The target is the ribosomal silencing factor RsfS from Hyphomicrobiales.

Target sequence: MRQLQLVRDSLADSKAEDIVAIDIAGKSALGDHMVVASGRSNRHVASICDRLITELKDAGFGNPRVEGLATGDWVLIDANDIIIHVFRPEIREFYNLEKMWQAPEVTDEKLH

Starting minibinder sequence: PSLRELKEEIVELLRELPRIFNKLAAGVRKGRITPEERARYERRLERIKAQYVRVVLRYRRARQ

This is the structural model for those sequences.
Amino acid sequence: MRQLQLVRDSLADSKAEDIVAIDIAGKSALGDHMVVASGRSNRHVASICDRLITELKDAGFGNPRVEGLATGDWVLIDANDIIIHVFRPEIREFYNLEKMWQAPEVTDEKLH
Amino acid sequence: PSLRELKEEIVELLRELPRIFNKLAAGVRKGRITPEERARYERRLERIKAQYVRVVLRYRRARQ
């Protein structure tokens, strides 16, 4: 809970856009979350992520695993219980990781 | 698979997608990727994305 709130606050303070938090674990209340947000430019994405990484370290949550910071297209910040993805908007739209969780009801699109 | 197994697969796929995407992006930036290598990365990303969609749908259906 405290880690998730820190992540949300850091992203908002850095003006990340369209911040979405998804509880992957379901009803357990303790478990994995995915957080998705957008940056307006590659430099903005990198800045958002640099600040978040520093704040996670300073708060005692350890050093997250980071991928993609050099490009700023799609940055993964893996903080164990929370997996944060910060995207350029066009890449976010293409992969659309959060959409499956926001759909109203899961259907039998797959015949299995 | 159990709910726990489906969730673990989702988490693994969420880690794998950006890792593979960023390997491709780095190769393109450096000019050190052949068209064949690029195509292989792109196919892998497509397969992983498709698997992610399938597993999330199964997980949501199973826990509903």

Every structure and binding change described here comes from a computer prediction, and none is measured.

## Variant 1: positions 10, 52 and 60

The binder mutations are I to L at position 10, Y to L at position 52 and R to G at position 60. I10 touches target W101, and Y52 hydrogen-bonds to W101 and the L97 backbone. R60 lies against target W101 and V106, hydrogen-bonding to the backbone of M100 and A103.

The variant scores far below the starting design, which remains the baseline. L10 still reaches target W101, but L52 only touches M100 and G60 makes no lasting contact. The lost hydrogen bonds may matter, though the mutations cannot be judged separately.

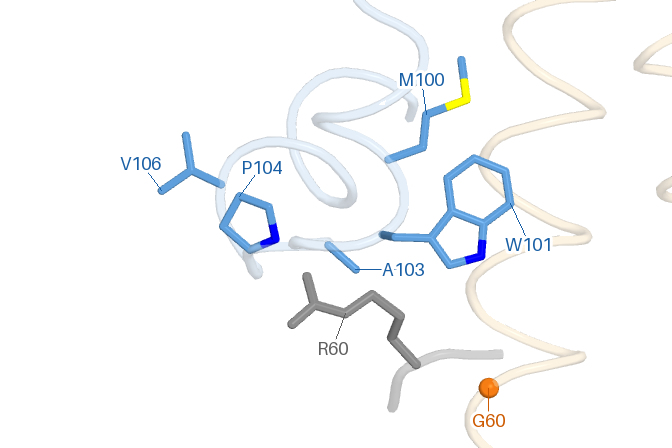
R to G at position 60 near target M100, W101, A103 and V106, with the old side chain in gray, the new in orange and target residues in blue. The close-ups each come from a single predicted structure, whose polar contacts are dashed; the discussion ignores those that don't recur across predictions.

## Variant 2: positions 21 and 57

This variant changes F to L at position 21 and L to Q at position 57. The F21 ring sits among target D73, W74, I91 and Y95, while L57 touches M100.

The pair is predicted to impair binding severely. Q57 still meets target M100, but L21 retains only W74. A branched leucine probably fills this site less well than a flat ring.

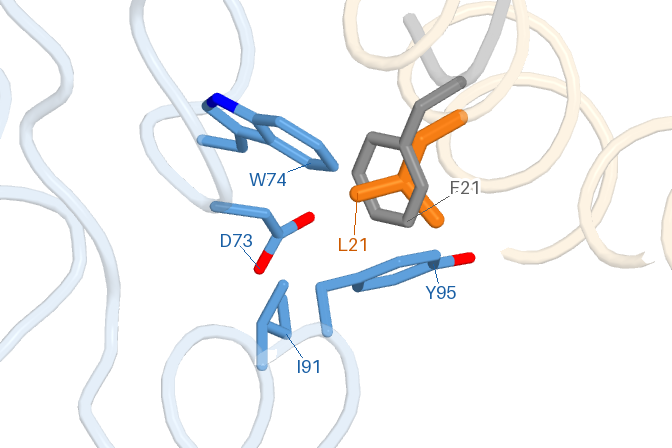
F to L at position 21, with target D73, W74, I91 and Y95.

## Variant 3: positions 17, 18 and 49

The mutations are L to N at position 17, P to R at position 18 and K to L at position 49. L17 and P18 both rest on target W74, and P18 also meets L76 and H85. K49 touches target Y95 and hydrogen-bonds to the F94 backbone.

A much weaker binder is expected. No reliable bound arrangement emerges, so new contacts cannot be read. Polar side chains may be a poor match for the largely nonpolar surface around target W74.

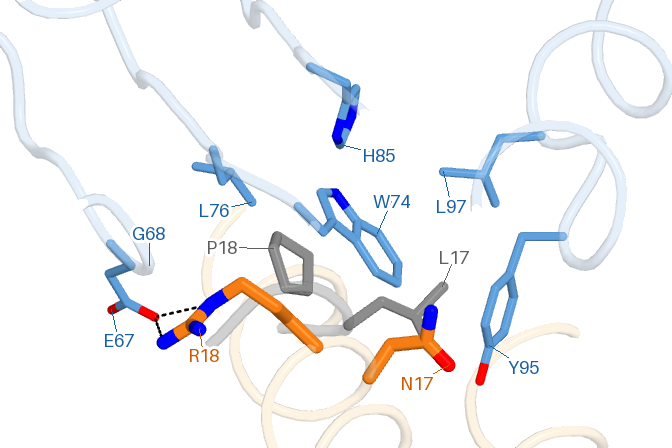
P to R at position 18 and L to N at position 17, with target W74, L76 and H85.

## Variant 4: positions 18 and 60

Here the binder changes P to I at position 18 and R to A at position 60. P18 sits against target W74, L76 and H85, and R60 hydrogen-bonds to the backbone of M100 and A103.

This variant scores below the baseline. I18 touches target E67, W74 and L76, while A60 meets only V106. The binder shifts, separating its F21 from target W74 and breaking the salt bridge from its R15 to target D78. Extra bulk at position 18 could be displacing the first helix.

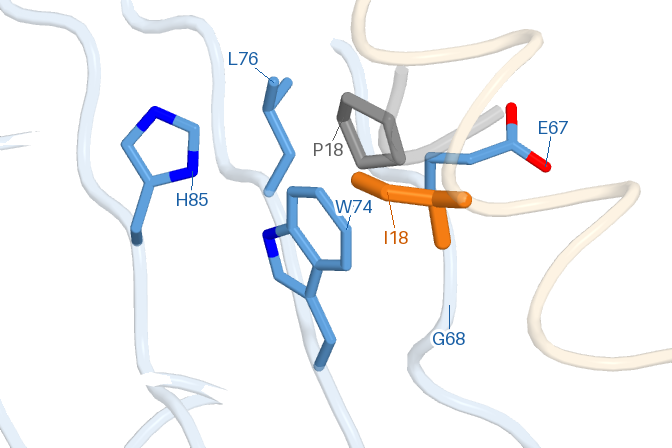
P to I at position 18, with target E67, W74, L76 and H85.

## Variant 5: positions 10, 21 and 52

This variant combines I to V at position 10, F to M at position 21 and Y to V at position 52. I10 and Y52 both contact target W101, and F21 occupies the site beside W74 and Y95.

Predicted binding is greatly impaired. V10 only grazes target W101, and V52 touches M100 without the tyrosine's hydrogen bonds. M21 reaches target W74, I91, F94 and Y95, but the binder moves. Trimming side chains near target W101 while removing the ring at position 21 may loosen its seating.

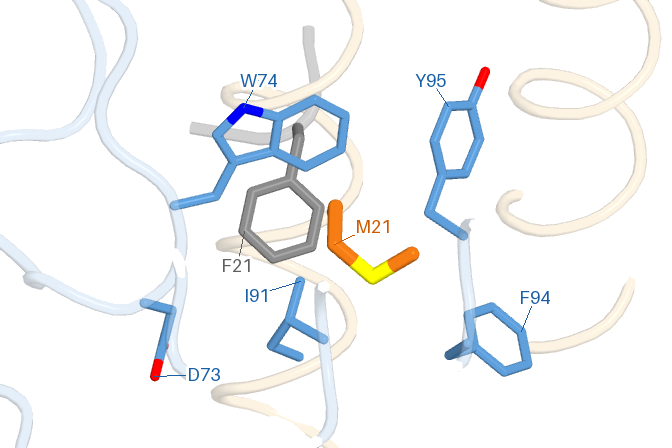
F to M at position 21, with target D73, W74, I91, F94 and Y95.

## Variant 6: positions 63 and 64

At the binder's C-terminus, the mutations are R to L at position 63 and Q to G at position 64. R63 hydrogen-bonds to the backbone of target I24, and Q64 to E105.

The variant scores about level with the baseline and is not kept. L63 touches target G26, and G64 has no lasting partner. Hydrogen bonds at a chain end probably contribute little, since water can readily replace them.

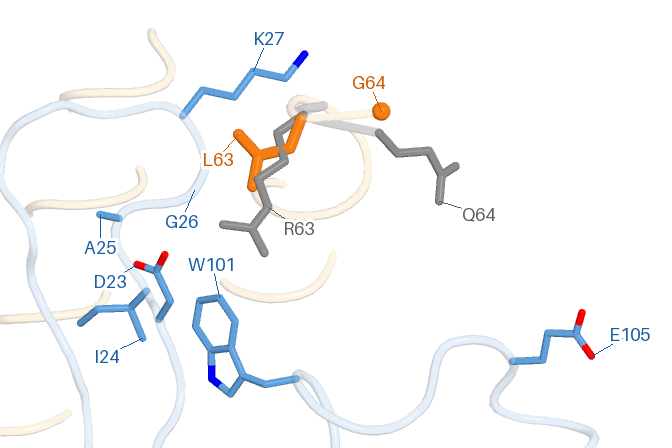
R to L at position 63 and Q to G at position 64, with target I24, G26 and E105.

## Variant 7: positions 17, 52 and 53

The binder changes L to P at position 17, Y to F at position 52 and V to T at position 53. L17 touches target W74, Y52 bonds to L97 and W101, and V53 rests on M100.

The combination is expected to be a far weaker binder, and its placement on the target is uncertain. Proline is a plausible cause, because it lacks the backbone NH a helix needs and here directly precedes the binder's P18.

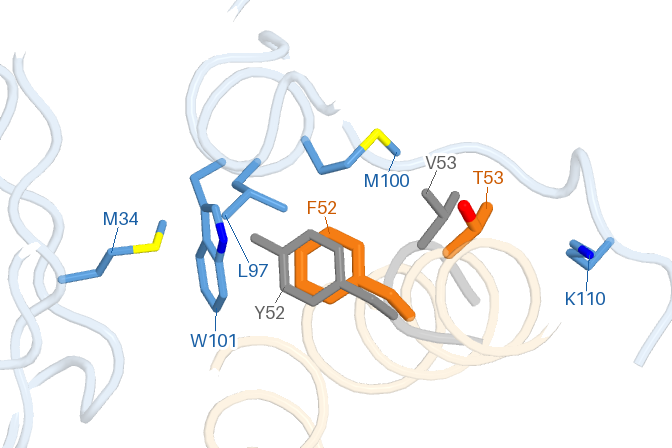
Y to F at position 52 and V to T at position 53, laid onto the baseline's pose near target L97, M100 and W101.

## Variant 8: positions 21, 60 and 63

The mutations are F to V at position 21, R to M at position 60 and R to Y at position 63. F21 lies among target D73, W74, I91 and Y95. R60 bonds to the target backbone at M100 and A103, and R63 at I24.

The result scores far below the baseline. The binder repositions, with M60 now against target K27 and Y63 making no stable contact. V21 keeps target W74, I91 and Y95 but loses D73. Once again, removing the ring at position 21 accompanies a large drop, suggesting that its shape matters.

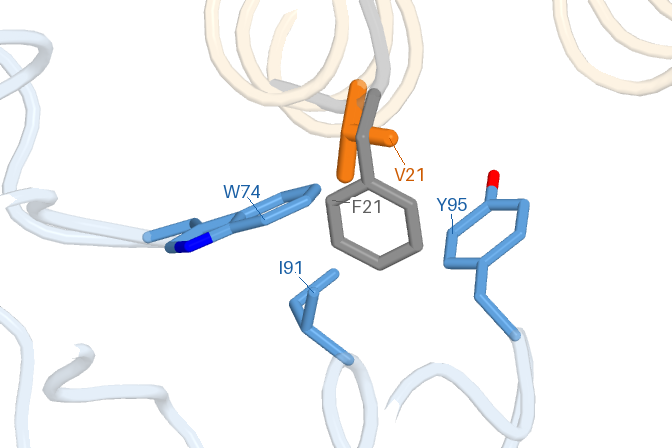
F to V at position 21, with the old binder laid onto the new pose beside target W74, I91 and Y95.

## Variant 9: positions 11 and 49

This variant changes V to I at position 11 and K to M at position 49. V11 touches target D32, while K49 lies along Y95 and hydrogen-bonds to the F94 backbone.

These mutations are predicted to improve binding, and the variant becomes the baseline. I11 extends to target I83 while keeping D32. M49 gives up the hydrogen bond but touches both Y95 and L97 of the target. Each mutation adds nonpolar contact, a likely source of the gain, though their shares are unknown.

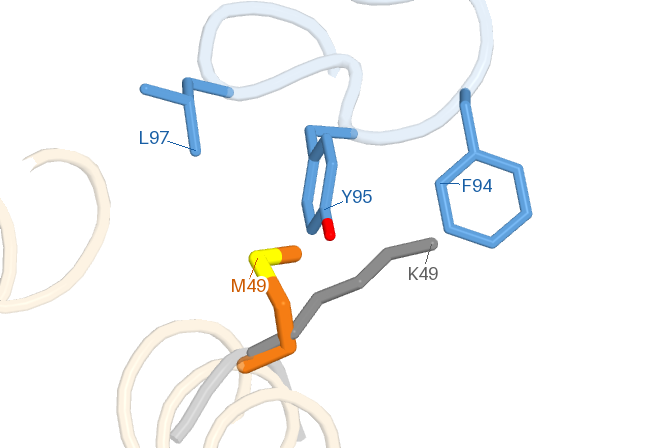
K to M at position 49, with target F94, Y95 and L97.

## Variant 10: positions 61 and 63

The changes are R to K at position 61 and R to N at position 63. In the new baseline, R61 forms a salt bridge with target D108, and R63 bonds to the I24 backbone.

Predicted binding is essentially unchanged, so the baseline stays. K61 touches target V106, and N63 bonds to the K27 backbone. This end of the helix appears able to swap partners at little cost.

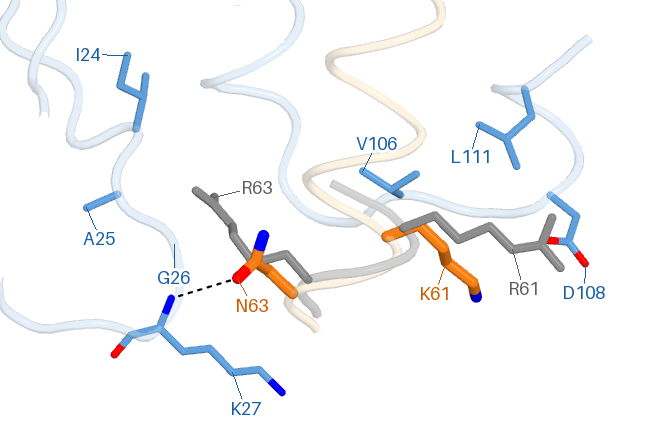
R to N at position 63 and R to K at position 61, with target I24, K27, V106 and D108.

## Variant 11: positions 17, 52 and 59

The binder changes L to F at position 17, Y to Q at position 52 and Y to K at position 59. L17 rests on target W74, and Y52 bonds to L97 and W101. Y59 touches target I24 and W101 and hydrogen-bonds to the I24 backbone.

This is expected to be a much weaker binder, with no dependable model of the complex. Phenylalanine may crowd position 17, or the loss of both tyrosines may leave target W101 poorly covered.

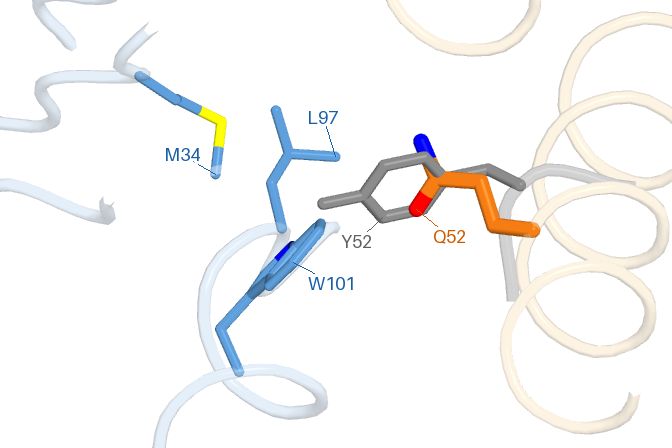
Y to Q at position 52, laid onto the baseline's pose near target M34, L97 and W101.

## Variant 12: positions 14, 57 and 61

The mutations are L to R at position 14, L to I at position 57 and R to Q at position 61. L14 touches target M34, L57 meets M100 and L111, and R61 pairs with D108.

The variant falls far below the baseline in score. R14 forms a salt bridge with target D78 and touches I83, while I57 only brushes V106 and D108, and Q61 loses contact. The new ion pair may not repay the cost of putting a charge in a nonpolar site.

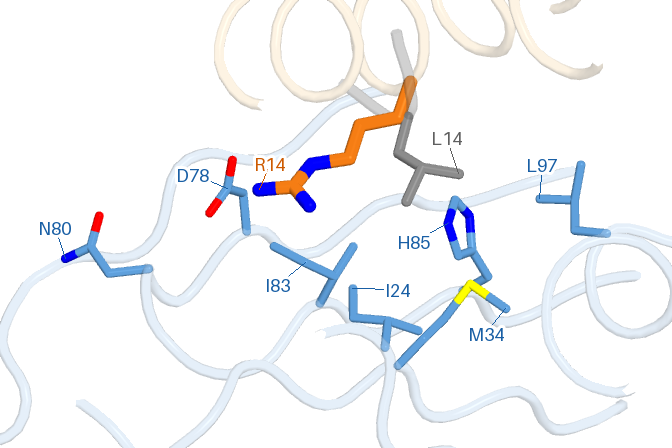
L to R at position 14, with target M34, D78 and I83.

## Variant 13: positions 18, 21 and 42

This variant changes P to A at position 18, F to H at position 21 and E to R at position 42. P18 touches target W74, L76 and H85, and F21 sits among D73, W74, I91 and Y95. The binder's E42 has no lasting target contact.

A stronger binder is expected, and all three mutations enter the baseline. H21 keeps the phenylalanine's neighbors and adds hydrogen bonds to target D73 and Y95. A18 still touches target W74 and L76, while R42 stays off the interface. Nearby, binder L14 moves from target M34 to H85. A ring with polar atoms plausibly suits this partly polar site, and alanine may regularize the helix, but neither is tested alone.

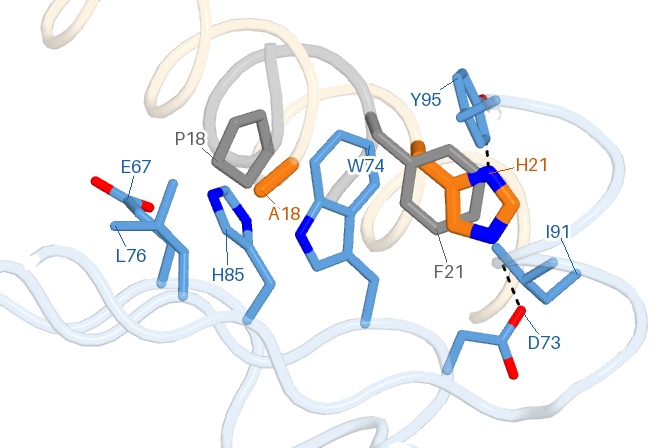
F to H at position 21 and P to A at position 18, with target D73, W74, L76 and Y95.

## Variant 14: positions 22 and 48

The mutations are N to G at position 22 and I to L at position 48. N22 touches target G68 and T71 and bonds to the W74 backbone. I48 has no regular target partner.

The score is about the same, and the baseline is retained. G22 only skims target T71, L48 stays out of contact, and binder R29 loses its salt bridge to target D73. These polar contacts seem dispensable here.

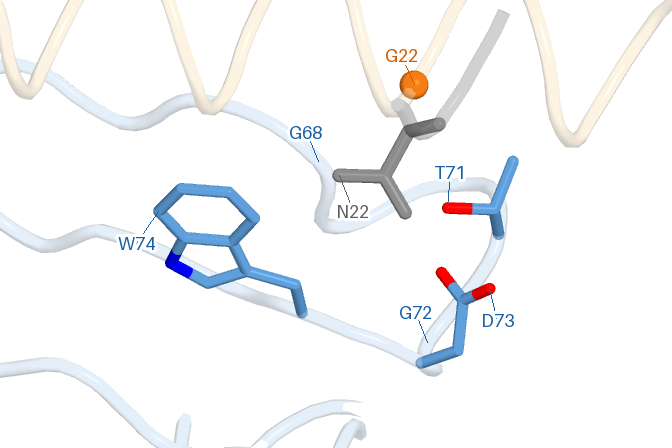
N to G at position 22, with target G68, T71 and W74.

## Variant 15: positions 52 and 53

Here the changes are Y to N at position 52 and V to G at position 53. Y52 hydrogen-bonds to target W101 and the L97 backbone, and V53 touches M100.

Binding is predicted to hold roughly steady, leaving the baseline in place. Both new residues make only faint contact with target M100, while binder L17 gains Y95. The contacts do not readily explain this tolerance. Earlier drops involving position 52 may reflect the accompanying mutations or the older baselines.

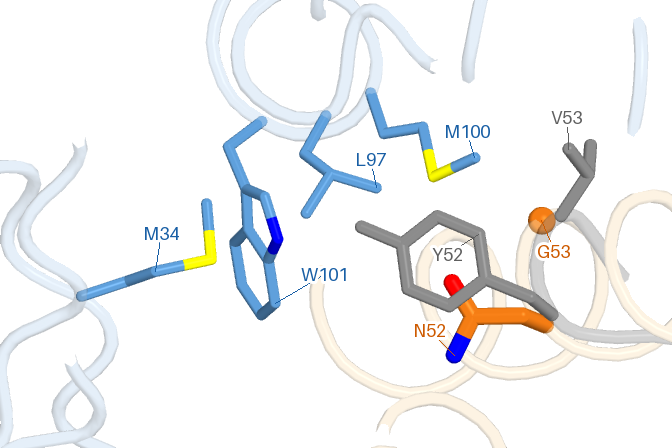
Y to N at position 52 and V to G at position 53, with target L97, M100 and W101.

## Variant 16: positions 52 and 57

The binder changes Y to F at position 52 and L to W at position 57. Y52 touches target L97 and bonds to its backbone and to W101, while L57 rests on M100.

This variant scores on a par with the baseline and is set aside. F52 lies against target L97 and M100, and W57 finds no stable partner. The tyrosine hydroxyl appears unnecessary in this background, and extra bulk at position 57 brings no evident benefit.

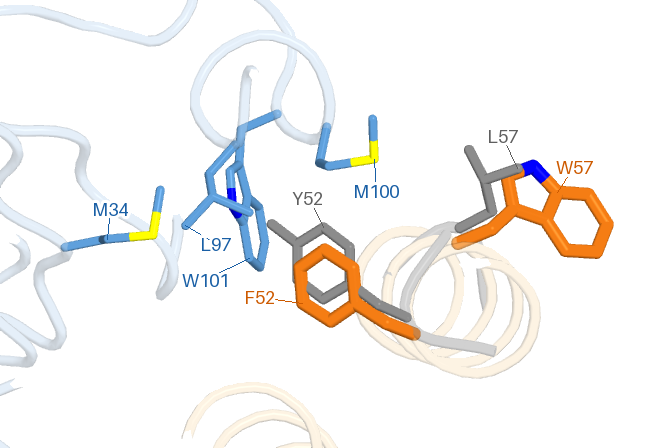
Y to F at position 52 and L to W at position 57, with target L97, M100 and W101.

## Variant 17: positions 7, 14 and 18

The mutations are K to R at position 7, L to M at position 14 and A to S at position 18. K7 forms a salt bridge with target D32, L14 touches H85 and L97, and A18 meets W74 and L76.

No appreciable change in binding is predicted, so the baseline stands. The old contacts persist, with R7 adding a hydrogen bond to the target backbone at N80, S18 one at W74, and M14 reaching M34. These conservative mutations probably preserve the fit without tightening it.

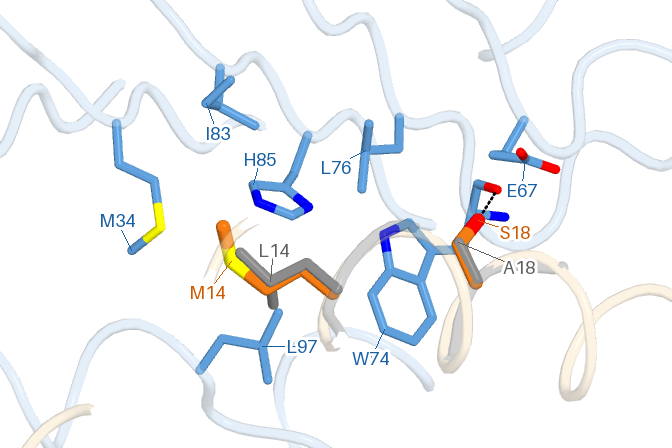
L to M at position 14 and A to S at position 18, with target M34, W74, L76, H85 and L97.

## Variant 18: positions 26, 57 and 60

This variant changes A to L at position 26, L to G at position 57 and R to M at position 60. A26 grazes target T71, and L57 touches M100. R60 lies on target W101 and bonds to the backbone of M100 and A103.

It scores close to the baseline and is not carried forward. L26 and G57 only brush target T71 and M100, respectively, while M60 rests against M100 and W101. Nonpolar contact may replace the arginine's hydrogen bonds here, so the drop in variant 8 cannot simply be assigned to methionine.

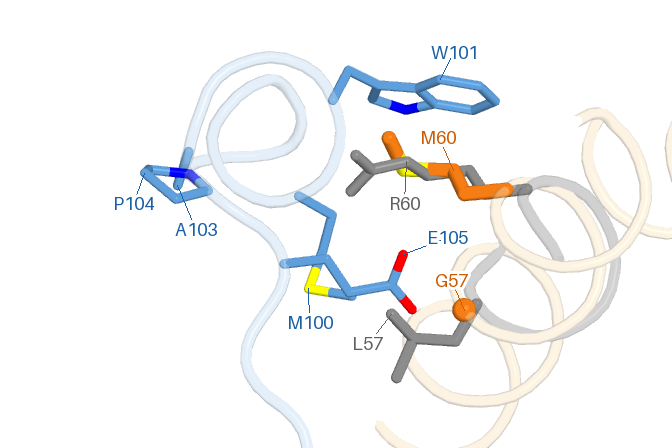
R to M at position 60 and L to G at position 57, with target M100, W101 and A103.

## The resulting design

The best design is variant 13, which carries I11, A18, H21, R42 and M49. It scores far above the starting design, and its interface is modelled with confidence.

Final sequence: PSLRELKEEIIELLRELARIHNKLAAGVRKGRITPEERARYRRRLERIMAQYVRVVLRYRRARQ

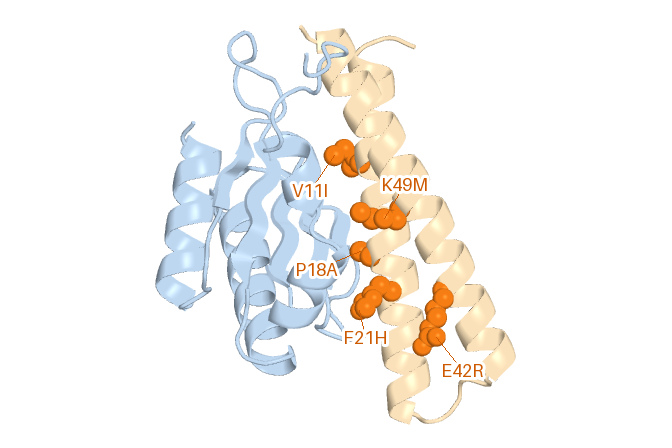
The final complex, with the target in pale blue, the binder in pale orange and the side chains that differ from the start as orange spheres.

Because mutations arrive in groups, the preferences at single positions are inferences. The predictions favor a first helix fitted closely to target W74, L76, I83 and H85. That means isoleucine at binder position 11, leucine or methionine at 14, leucine at 17, and a small residue such as alanine or serine at 18. Position 21 appears to want a ring, with histidine also able to hydrogen-bond to target D73 and Y95.

On the second helix, the predictions favor methionine at position 49 against target Y95 and L97. Binder I10, V56 and Y59 cover target W101 in the best design and are reasonable to keep. Positions 22, 52, 53, 57, 60, 61, 63 and 64 each tolerate change in at least one background.

The choices to avoid are those seen only in variants with weaker predicted binding, especially arginine at position 14, asparagine, proline or phenylalanine at 17, bulky side chains at 18, and leucine, methionine or valine at 21.